This design is an antibody Fv, a paired heavy and light variable domain, set against a DUF7674 family protein from Kitasatospora. Nothing here has been through an assay: the structures and all effects on binding are a model's predictions.

The target sequence: MATPDWCRQILAISDLLSVDETLPGTLLASSLGDSFASHAHELTTLQCEQVLAVIENMLATGSEQDRAAAATGFLEALLDAWDRGFELRTVWSSFGPISRSYCLEWNEFSGIASPEWMHVKA

The starting Fv: VH: QVQLQQSGSELVRPGASVKLSCKASGYDFLDFFLHWVKQRPGQGLEWIGTIYPKNGKTYYDEKFKNKATLTVDTSSSTAFMQLSSLTSEDSAVYFCTRGGLGPLLGFGMKYWGQGTLVTVSA VL: QAVVTQESALTTSPGETVTLTCRSSTGAITTGNRVNWVQEKPDHFFTGLIGDTSNRFPGVPARFSGSLIGHKAALTITGAQTEDESVYFCALANSRSAVFGGGTKLTVL

Backbone model:
């Protein structure tokens, strides 16, 4: 499958970011999320904001397929990485409101108490 | 076109079990929660529970926690609900419906299966 | 457990505006309840109209709108059509549960 335009937008923000182009749809987006989580400490605040703005835009205005890939692929990859030690807090201020809502819902569904810093407005 | 095709009617004895199926097409089965709903004649709808096909995680309404078991077969894009220890109170039409991108109902119960009638003979 | 209450029946006429309401025994309905509105047509034909309180699903006629009014959720049909004669259910979600209302039978005469 061709890499979606919004994924290419994210890849253009930094050469550190990568995606597994052999994976379909949501799994491709998950690989991009894994790459972001692995390299976030090497990105500037502006770069993190640019990445998460693309995600927020896809959640707000994307096709059903793009919304699903952004949420269940990219954002869930960040949440999985958080369980393994990714410092989600350091990029949380860069999350848009739809992205934040998804993560809070996921925590509540999973029985995870959301930390106080996840409830602070950007 | 999104479709949820449910298995045919069941006539079963008290104390038995039945396994209902819901085959999904027209979307990426892994990306969306799938809910099961009960409708008894002349009564409203009761939410039974949900399953996230990506990881098989389930949540049940407390009333159904020891009655229903939700599973998926991702290779066939099919969800299943097993109802156990059947009584006359289990006679109903059962529906699958596609949920939203998050764990909550708020993003979509647009698409519904046609329903499966289960009759438990007294 | 929340009890979700809807009008049991409403009658309207073609071209009229009608509002169906949905209310919770546990308090005011908020955006956190992510209200869904679902239409049941004869022979168990269900389709969703509104999700997340006010988001009309693609392909749903613009005459359907969802909102919060006076601590209730509302489905408003602006300019009702004869094909809108149906049963309408609301559903309220919490983090780990969902509750349906009893349904409103809308008659369009």
């Amino acid at each position: 499958m061709a890499t979606p335009d919004w994924c290419r937008q994210i890849l253009a923000i930094s050469d550190l970011l990568s995606v597994d182009e052999t994976l379909p749809g949501t799994l491709l987006a998950s690989s991009l999320g894994d790459s972001f989580a692995s390299h976030a400490h090497e990105l500037t605040t502006l770069q993190c904001e640019q990445v998460l703005a693309v995600i927020e835009n896809m959640l707000a205005t994307g096709s059903e397929q793009d919304r699903a890939a952004a949420a269940t692929g990219f954002l869930e990859a960040l949440l999985d990485a958080w369980d393994r030690g990714f410092e989600l807090r350091t990029v949380w201020s860069s999350f848009g409101p739809i992205s934040r809502s998804y993560c809070l819902e996921w925590n509540e569904f999973s029985g995870i108490a959301s930390p106080e810093w996840m409830h602070v407005k950007a | 076109q999104v479709q949820l095709q449910q298995s045919g009617s069941e006539l079963v004895r008290p104390g038995a079990s039945v396994k209902l199926s819901c085959k999904a097409s027209g979307y990426d089965f892994l990306d969306f929660f799938l809910h099961w709903v009960k409708q008894r004649p002349g009564q409203g709808l009761e939410w039974i529970g949900t399953i996230y096909p990506k990881n098989g995680k389930t949540y049940y309404d407390e009333k159904f926690k020891n009655k229903a078991t939700l599973t998926v077969d991702t290779s066939s894009s099919t969800a299943f609900m097993q109802l156990s220890s059947l009584t006359s109170e289990d006679s109903a039409v059962y529906f699958c419906t596609r949920g939203g991108l998050g764990p909550l109902l708020g993003f979509g119960m647009k698409y519904w299966g046609q329903g499966t009638l289960v009759t438990v003979s007294a | 457990q929340a009890v979700v209450t809807q009008e049991s029946a409403l009658t309207t006429s073609p071209g009229e505006t009608v509002t169906l309401t949905c209310r919770s025994s546990t308090g005011a309905i908020t955006t956190g309840n992510r209200v869904n509105w679902v239409q049941e047509k004869p022979d168990h034909f269900f389709t969703g109209l509104i999700g997340d309180t006010s988001n009309r699903f693609p392909g749903v006629p613009a005459r359907f709108s969802g909102s919060l009014i006076g601590h209730k959720a509302a489905l408003t049909i602006t300019g009702a059509q004869t094909e809108d004669e149906s049963v309408y259910f609301c559903a309220l979600a919490n983090s780990r549960s969902a509750v349906f209302g009893g349904g409103t039978k809308l008659t369009v005469l």

Antibody residues carry H: or L: for the heavy or light chain, and residues without a prefix belong to the target. Numbering runs sequentially along each chain and follows no antibody scheme.

The Fv sits on a helical surface rich in glutamate, with the heavy chain making most of the contacts. H:R98 forms a salt bridge with E64, H:K54 with E76, and L:R34 with E105. In CDR-H1, H:D31 hydrogen bonds to T26 and T72, while H:L101 of CDR-H3 lies against R67 and A68. H:F33, H:K57, H:Y59 and H:P103 gather around the ring of F109, and L:S95 hydrogen bonds to E108. Each step mutates the best design so far, the current lead, and is judged against it.

Step 1 is H:L101I + H:L105I, both in CDR-H3. H:L101 rests on R67 and A68, and H:L105 has no lasting contact with the target. The variant is predicted to bind better and becomes the current lead. The new side chains have the same contacts as the old, while H:F32 slips off A68 and L:S95 loses its hydrogen bond to E108, so the contacts don't explain the gain. Isoleucine branches closer to the backbone than leucine and may steady the loop, though either mutation could be responsible.

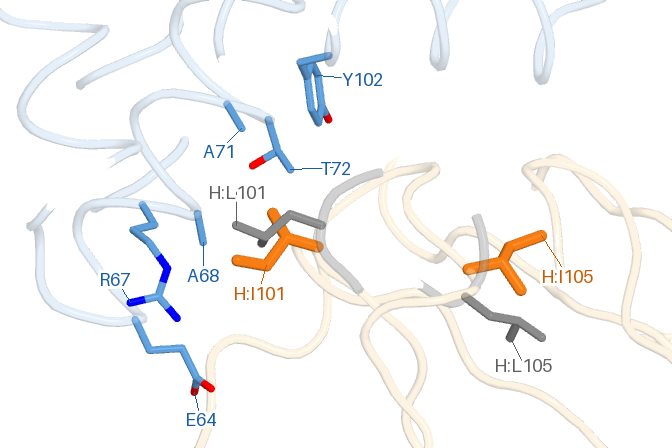
H:L101I + H:L105I with E64, R67, A68, A71, T72 and Y102, showing old side chains in gray, new ones in orange and target residues in blue. Here and below, any dashes link polar atoms that lie close in one sampled model; the description keeps to bonds found in a majority of the models.

Step 2 combines H:Y59L + H:R98Y + L:R34P. H:Y59 lies against F109 and hydrogen bonds to its backbone, and the arginines pair with E64 and E105. The modelled interaction gets much weaker. The Fv can no longer be placed on the target with confidence, so there are no new contacts to read. None of the replacements carries a charge, and leucine's side chain cannot hydrogen bond. Giving up these polar links together is a plausible cause, but the blame can't be divided.

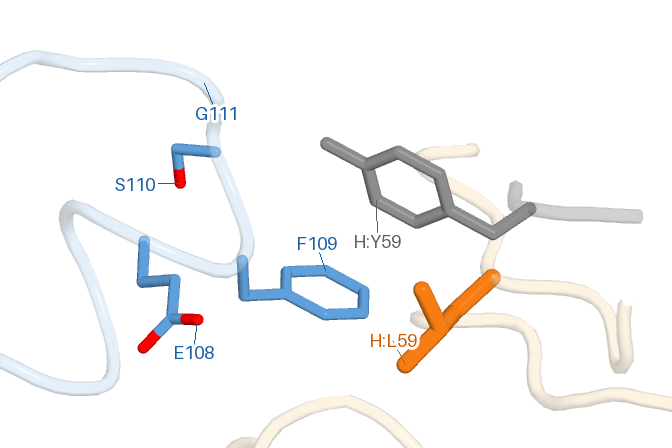
H:Y59L shown with E108, F109, S110 and G111.

Step 3 makes a single mutation, H:R98K, to the arginine at the base of CDR-H3 that pairs with E64. It comes out far behind in the prediction. Lysine still forms the salt bridge, and the contacts lost in step 1 even return, although H:P103 leaves W106. Positive charge alone is evidently not enough here. Arginine's longer reach and flat, multi-donor tip may hold the glutamate or the loop in a way lysine cannot.

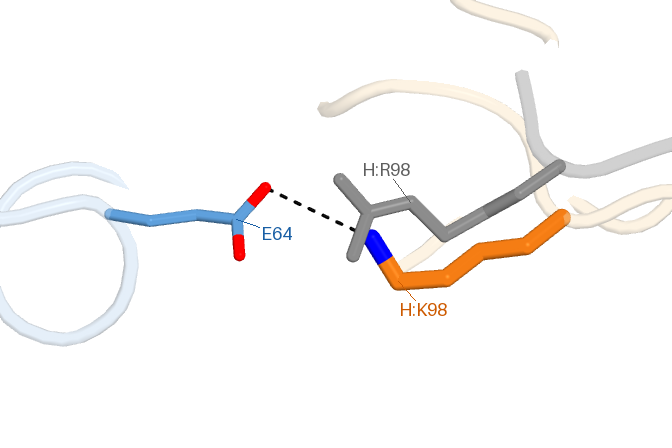
H:R98K beside E64.

In step 4, H:F32L + H:G102D changes a ring that leans on E64 and a glycine that just grazes T72 and Y102. This pair is predicted to bind much worse, and no reliable pose emerges. Aspartate adds bulk and negative charge close to an acidic surface, where there was no side chain before. That is a likely source of trouble, though losing the phenylalanine may matter too.

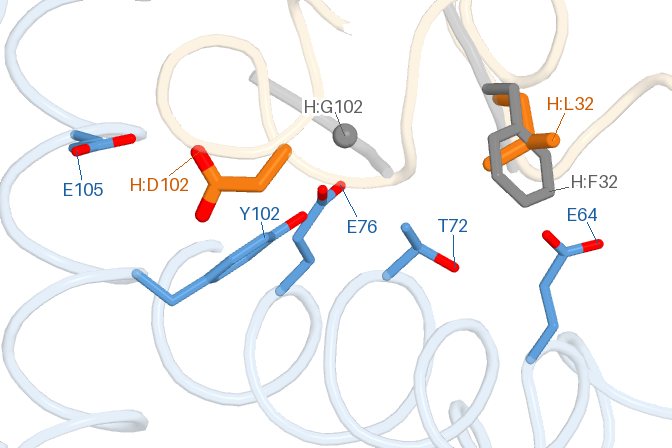
H:G102D + H:F32L laid onto the earlier design's pose, with E64, T72, E76, Y102 and E105.

Step 5 is H:D31N. The aspartate hydrogen bonds to T26 and T72 and sits against T26 and A68. The modelled interaction gets stronger, and the current lead takes on this mutation. Asparagine keeps all those contacts and also settles against T72. It is nearly the same shape as aspartate but neutral, so it probably serves the threonines without being repelled by the target's glutamates.

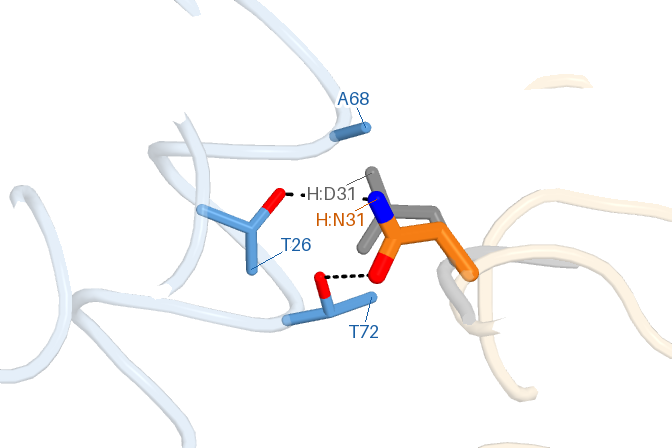
H:D31N among T26, A68 and T72.

Step 6 brings H:F32R + H:K54H + H:N55F + H:K57Y. H:F32 touches E64. In CDR-H2, H:K54 pairs with E76 and hydrogen bonds to the T72 backbone, H:N55 brushes W106, and H:K57 lies along F109. The prediction puts this variant far behind, and its placement is uncertain. Histidine is shorter than lysine and mostly uncharged, making it a poor partner for E76, and the new rings may crowd the loop. No one mutation can be singled out.

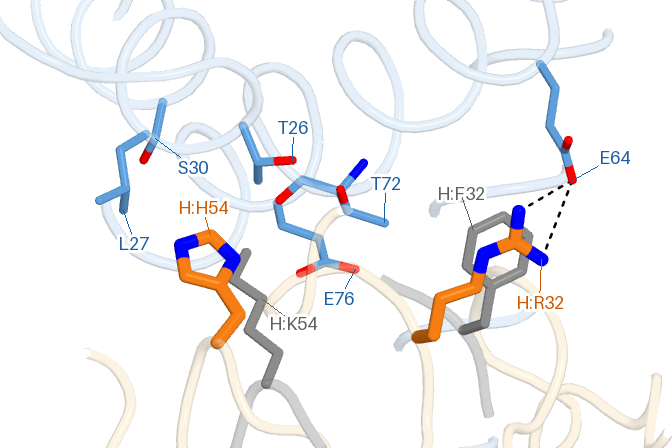
H:K54H + H:F32R with T26, L27, S30, E64, T72 and E76.

Step 7 introduces tyrosines with H:F33Y + L:R96Y. H:F33 touches F109, and in the current lead L:R96 of CDR-L3 hydrogen bonds to the backbone of E108. The result is predicted to bind far worse. Both tyrosines lie against F109, but the bond to E108 is gone. Extra aromatic contact apparently fails to repay the loss of arginine beside an acidic residue, although the added hydroxyl at H:33 could also be at fault.

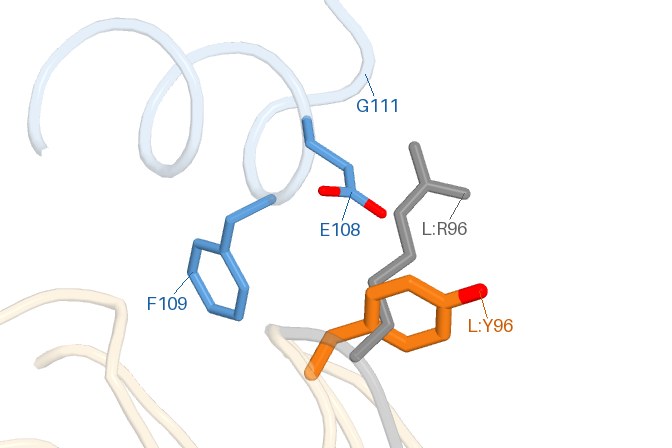
L:R96Y with E108, F109 and G111.

Step 8 is H:P103W + H:L104K + L:R34H. The proline nestles among Y102, E105, W106 and F109, the leucine touches Y102 and E105, and the arginine pairs with E105. Here the modelled interaction becomes much weaker. Tryptophan keeps only the F109 contact, and histidine hardly reaches E105. Lysine lies along E105 but makes its salt bridge with E108, and H:I105 picks up S101. The likely costs are the proline's compact fit and leaving E105 without a bonding partner.

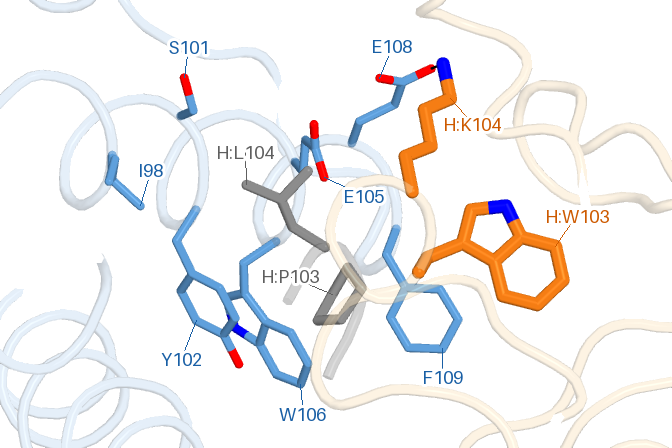
H:P103W + H:L104K with I98, S101, Y102, E105, W106, E108 and F109.

Step 9 tries H:F33T + H:L104R + L:R34Y + L:N94T. Going in, H:F33 touches F109, H:L104 touches Y102 and E105, L:R34 pairs with E105, and L:N94 makes no regular contact. The variant comes out ahead in the prediction, and all four mutations enter the current lead. H:R104 takes over the E105 salt bridge, and L:Y34 hydrogen bonds to the same glutamate. Neither threonine holds a contact, but H:I105 now meets F109. Unlike step 8, this combination keeps the proline and gives E105 new partners. That may explain the difference, though no mutation is isolated.

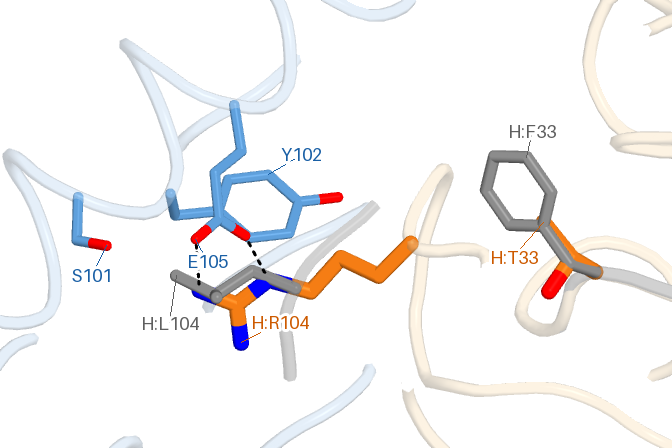
H:L104R + H:F33T with S101, Y102 and E105, the old binder laid onto the new pose.

Step 10 is H:N31F + H:F32V + H:Y59Q. These replace the asparagine bonded to T26 and T72, the ring on E64, and the tyrosine that holds F109 by both ring and backbone. Binding is predicted to be worse. Glutamine preserves the tyrosine's contacts, but H:F31 can only lean on the threonines, and H:V32 falls short of the target. Elsewhere, H:T50 meets F109, H:K57 meets S110, and L:R96 trades its hydrogen bond for simple contact with E108. The losses in CDR-H1 seem the likeliest cause.

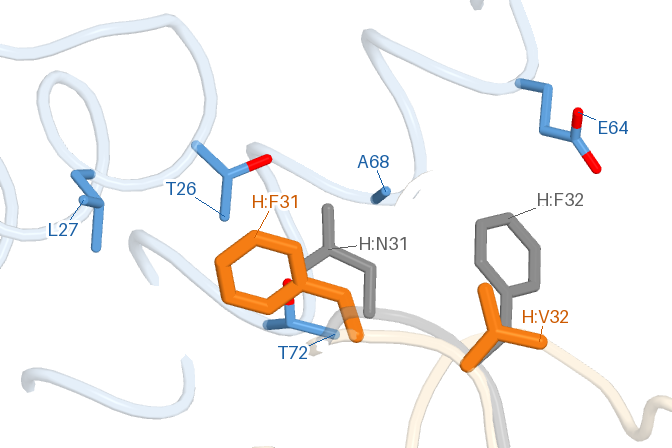
H:N31F + H:F32V with T26, L27, E64, A68 and T72.

Step 11, L:S54N, changes a CDR-L2 serine that stands clear of the target. The prediction is essentially unchanged, and the current lead stays as it is. Asparagine makes no contact either, so this swap of small polar residues probably has little to act on.

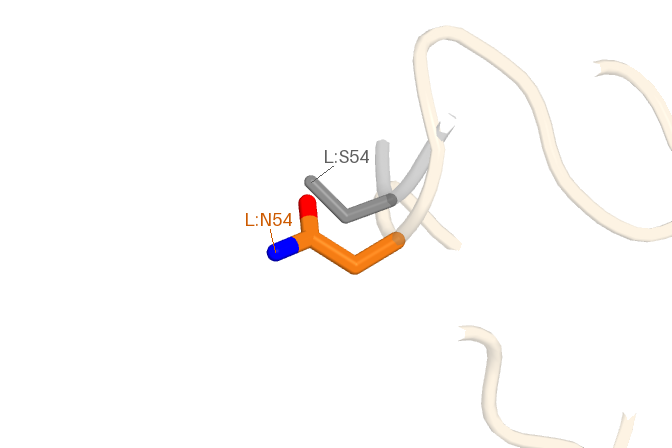
L:S54N, with no target residue near enough to draw.

Step 12 repeats that mutation within H:G100K + H:F107L + L:S54N. Of the old residues, only H:F107 reaches the target, just skimming E105. This design is predicted to bind better and takes over as the current lead, with all three mutations. None of the new residues holds a contact. However, H:I105 shifts from F109 to E105 and hydrogen bonds to it through its own backbone, while L:Y34 lets go of E105. Since L:S54N did little alone, the gain probably comes from one or both heavy-chain mutations, perhaps by reshaping CDR-H3 or adding positive charge near an acidic surface.

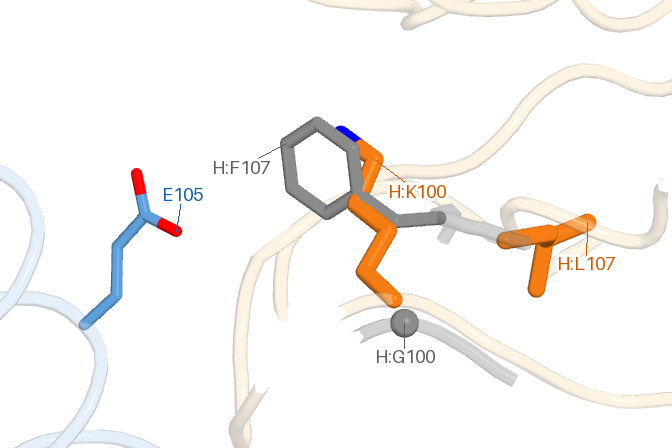
H:F107L + H:G100K shown with E105.

Step 13 is L:R96K, at an arginine that by now only brushes E108. The modelled interaction weakens sharply, leaving no trustworthy pose. So faint a contact doesn't explain so large a drop. Arginine may help organize the neighboring loops, a role that would also fit the result with tyrosine in step 7.

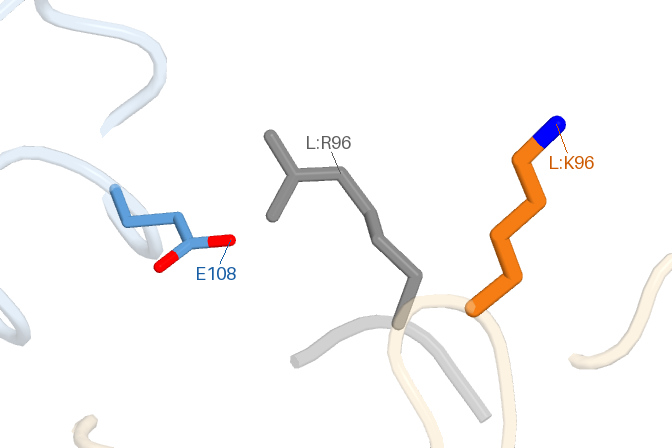
L:R96K laid onto the earlier design's pose, with E108.

Step 14 pairs it with a CDR-H1 mutation, H:L30T + L:R96K. The leucine has no persistent target contact, and the arginine again just reaches E108. The pair falls far behind in the prediction, once more without a dependable pose. L:R96K did this by itself, so all we learn of H:L30T is that it offers no rescue.

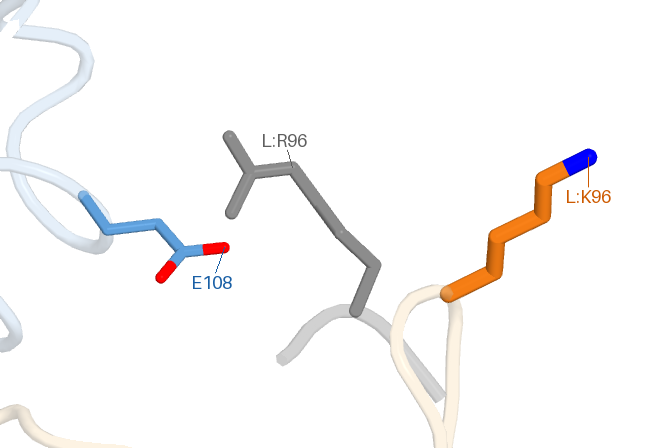
L:R96K from this pair, overlaid on the earlier design's pose beside E108.

The best design overall is the one from step 12, which has a confidently modelled interface and is predicted to bind far better than the start. It carries H:D31N + H:F33T + H:G100K + H:L101I + H:L104R + H:L105I + H:F107L + L:R34Y + L:S54N + L:N94T.

Its sequence: VH: QVQLQQSGSELVRPGASVKLSCKASGYDFLNFTLHWVKQRPGQGLEWIGTIYPKNGKTYYDEKFKNKATLTVDTSSSTAFMQLSSLTSEDSAVYFCTRGKIGPRIGLGMKYWGQGTLVTVSA VL: QAVVTQESALTTSPGETVTLTCRSSTGAITTGNYVNWVQEKPDHFFTGLIGDTNNRFPGVPARFSGSLIGHKAALTITGAQTEDESVYFCALATSRSAVFGGGTKLTVL

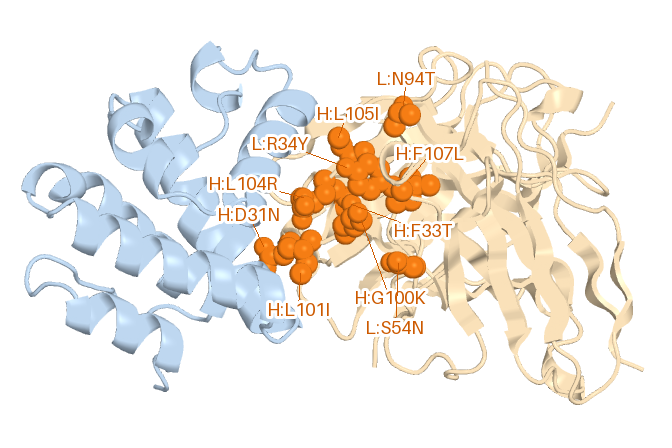
The whole final complex, with the target in pale blue, the binder in pale orange and side chains that differ from the start as orange spheres.

Against this target, the predictions favor a basic partner for each of the central glutamates: H:R98 for E64, H:K54 for E76 with help from H:Y52, and H:R104 for E105 with help from the backbone of H:I105. At T26 and T72 they prefer a neutral hydrogen-bonding side chain, H:N31, and the small polar L:S95 serves E108. Nonpolar contact comes from H:F32 on E64, H:I101 on R67 and A68, and the compact H:P103 on W106 and F109, with H:Y52, H:K57 and H:Y59 also around F109.

The clearest predicted penalties come from swapping arginine for lysine at H:98 or L:96, even though the charge is kept. The predictions also discourage an acid at H:102, a bulky ring at H:31 or H:103, replacing H:F32, and leaving a glutamate without its partner, though these warnings rest on mutations made in combination.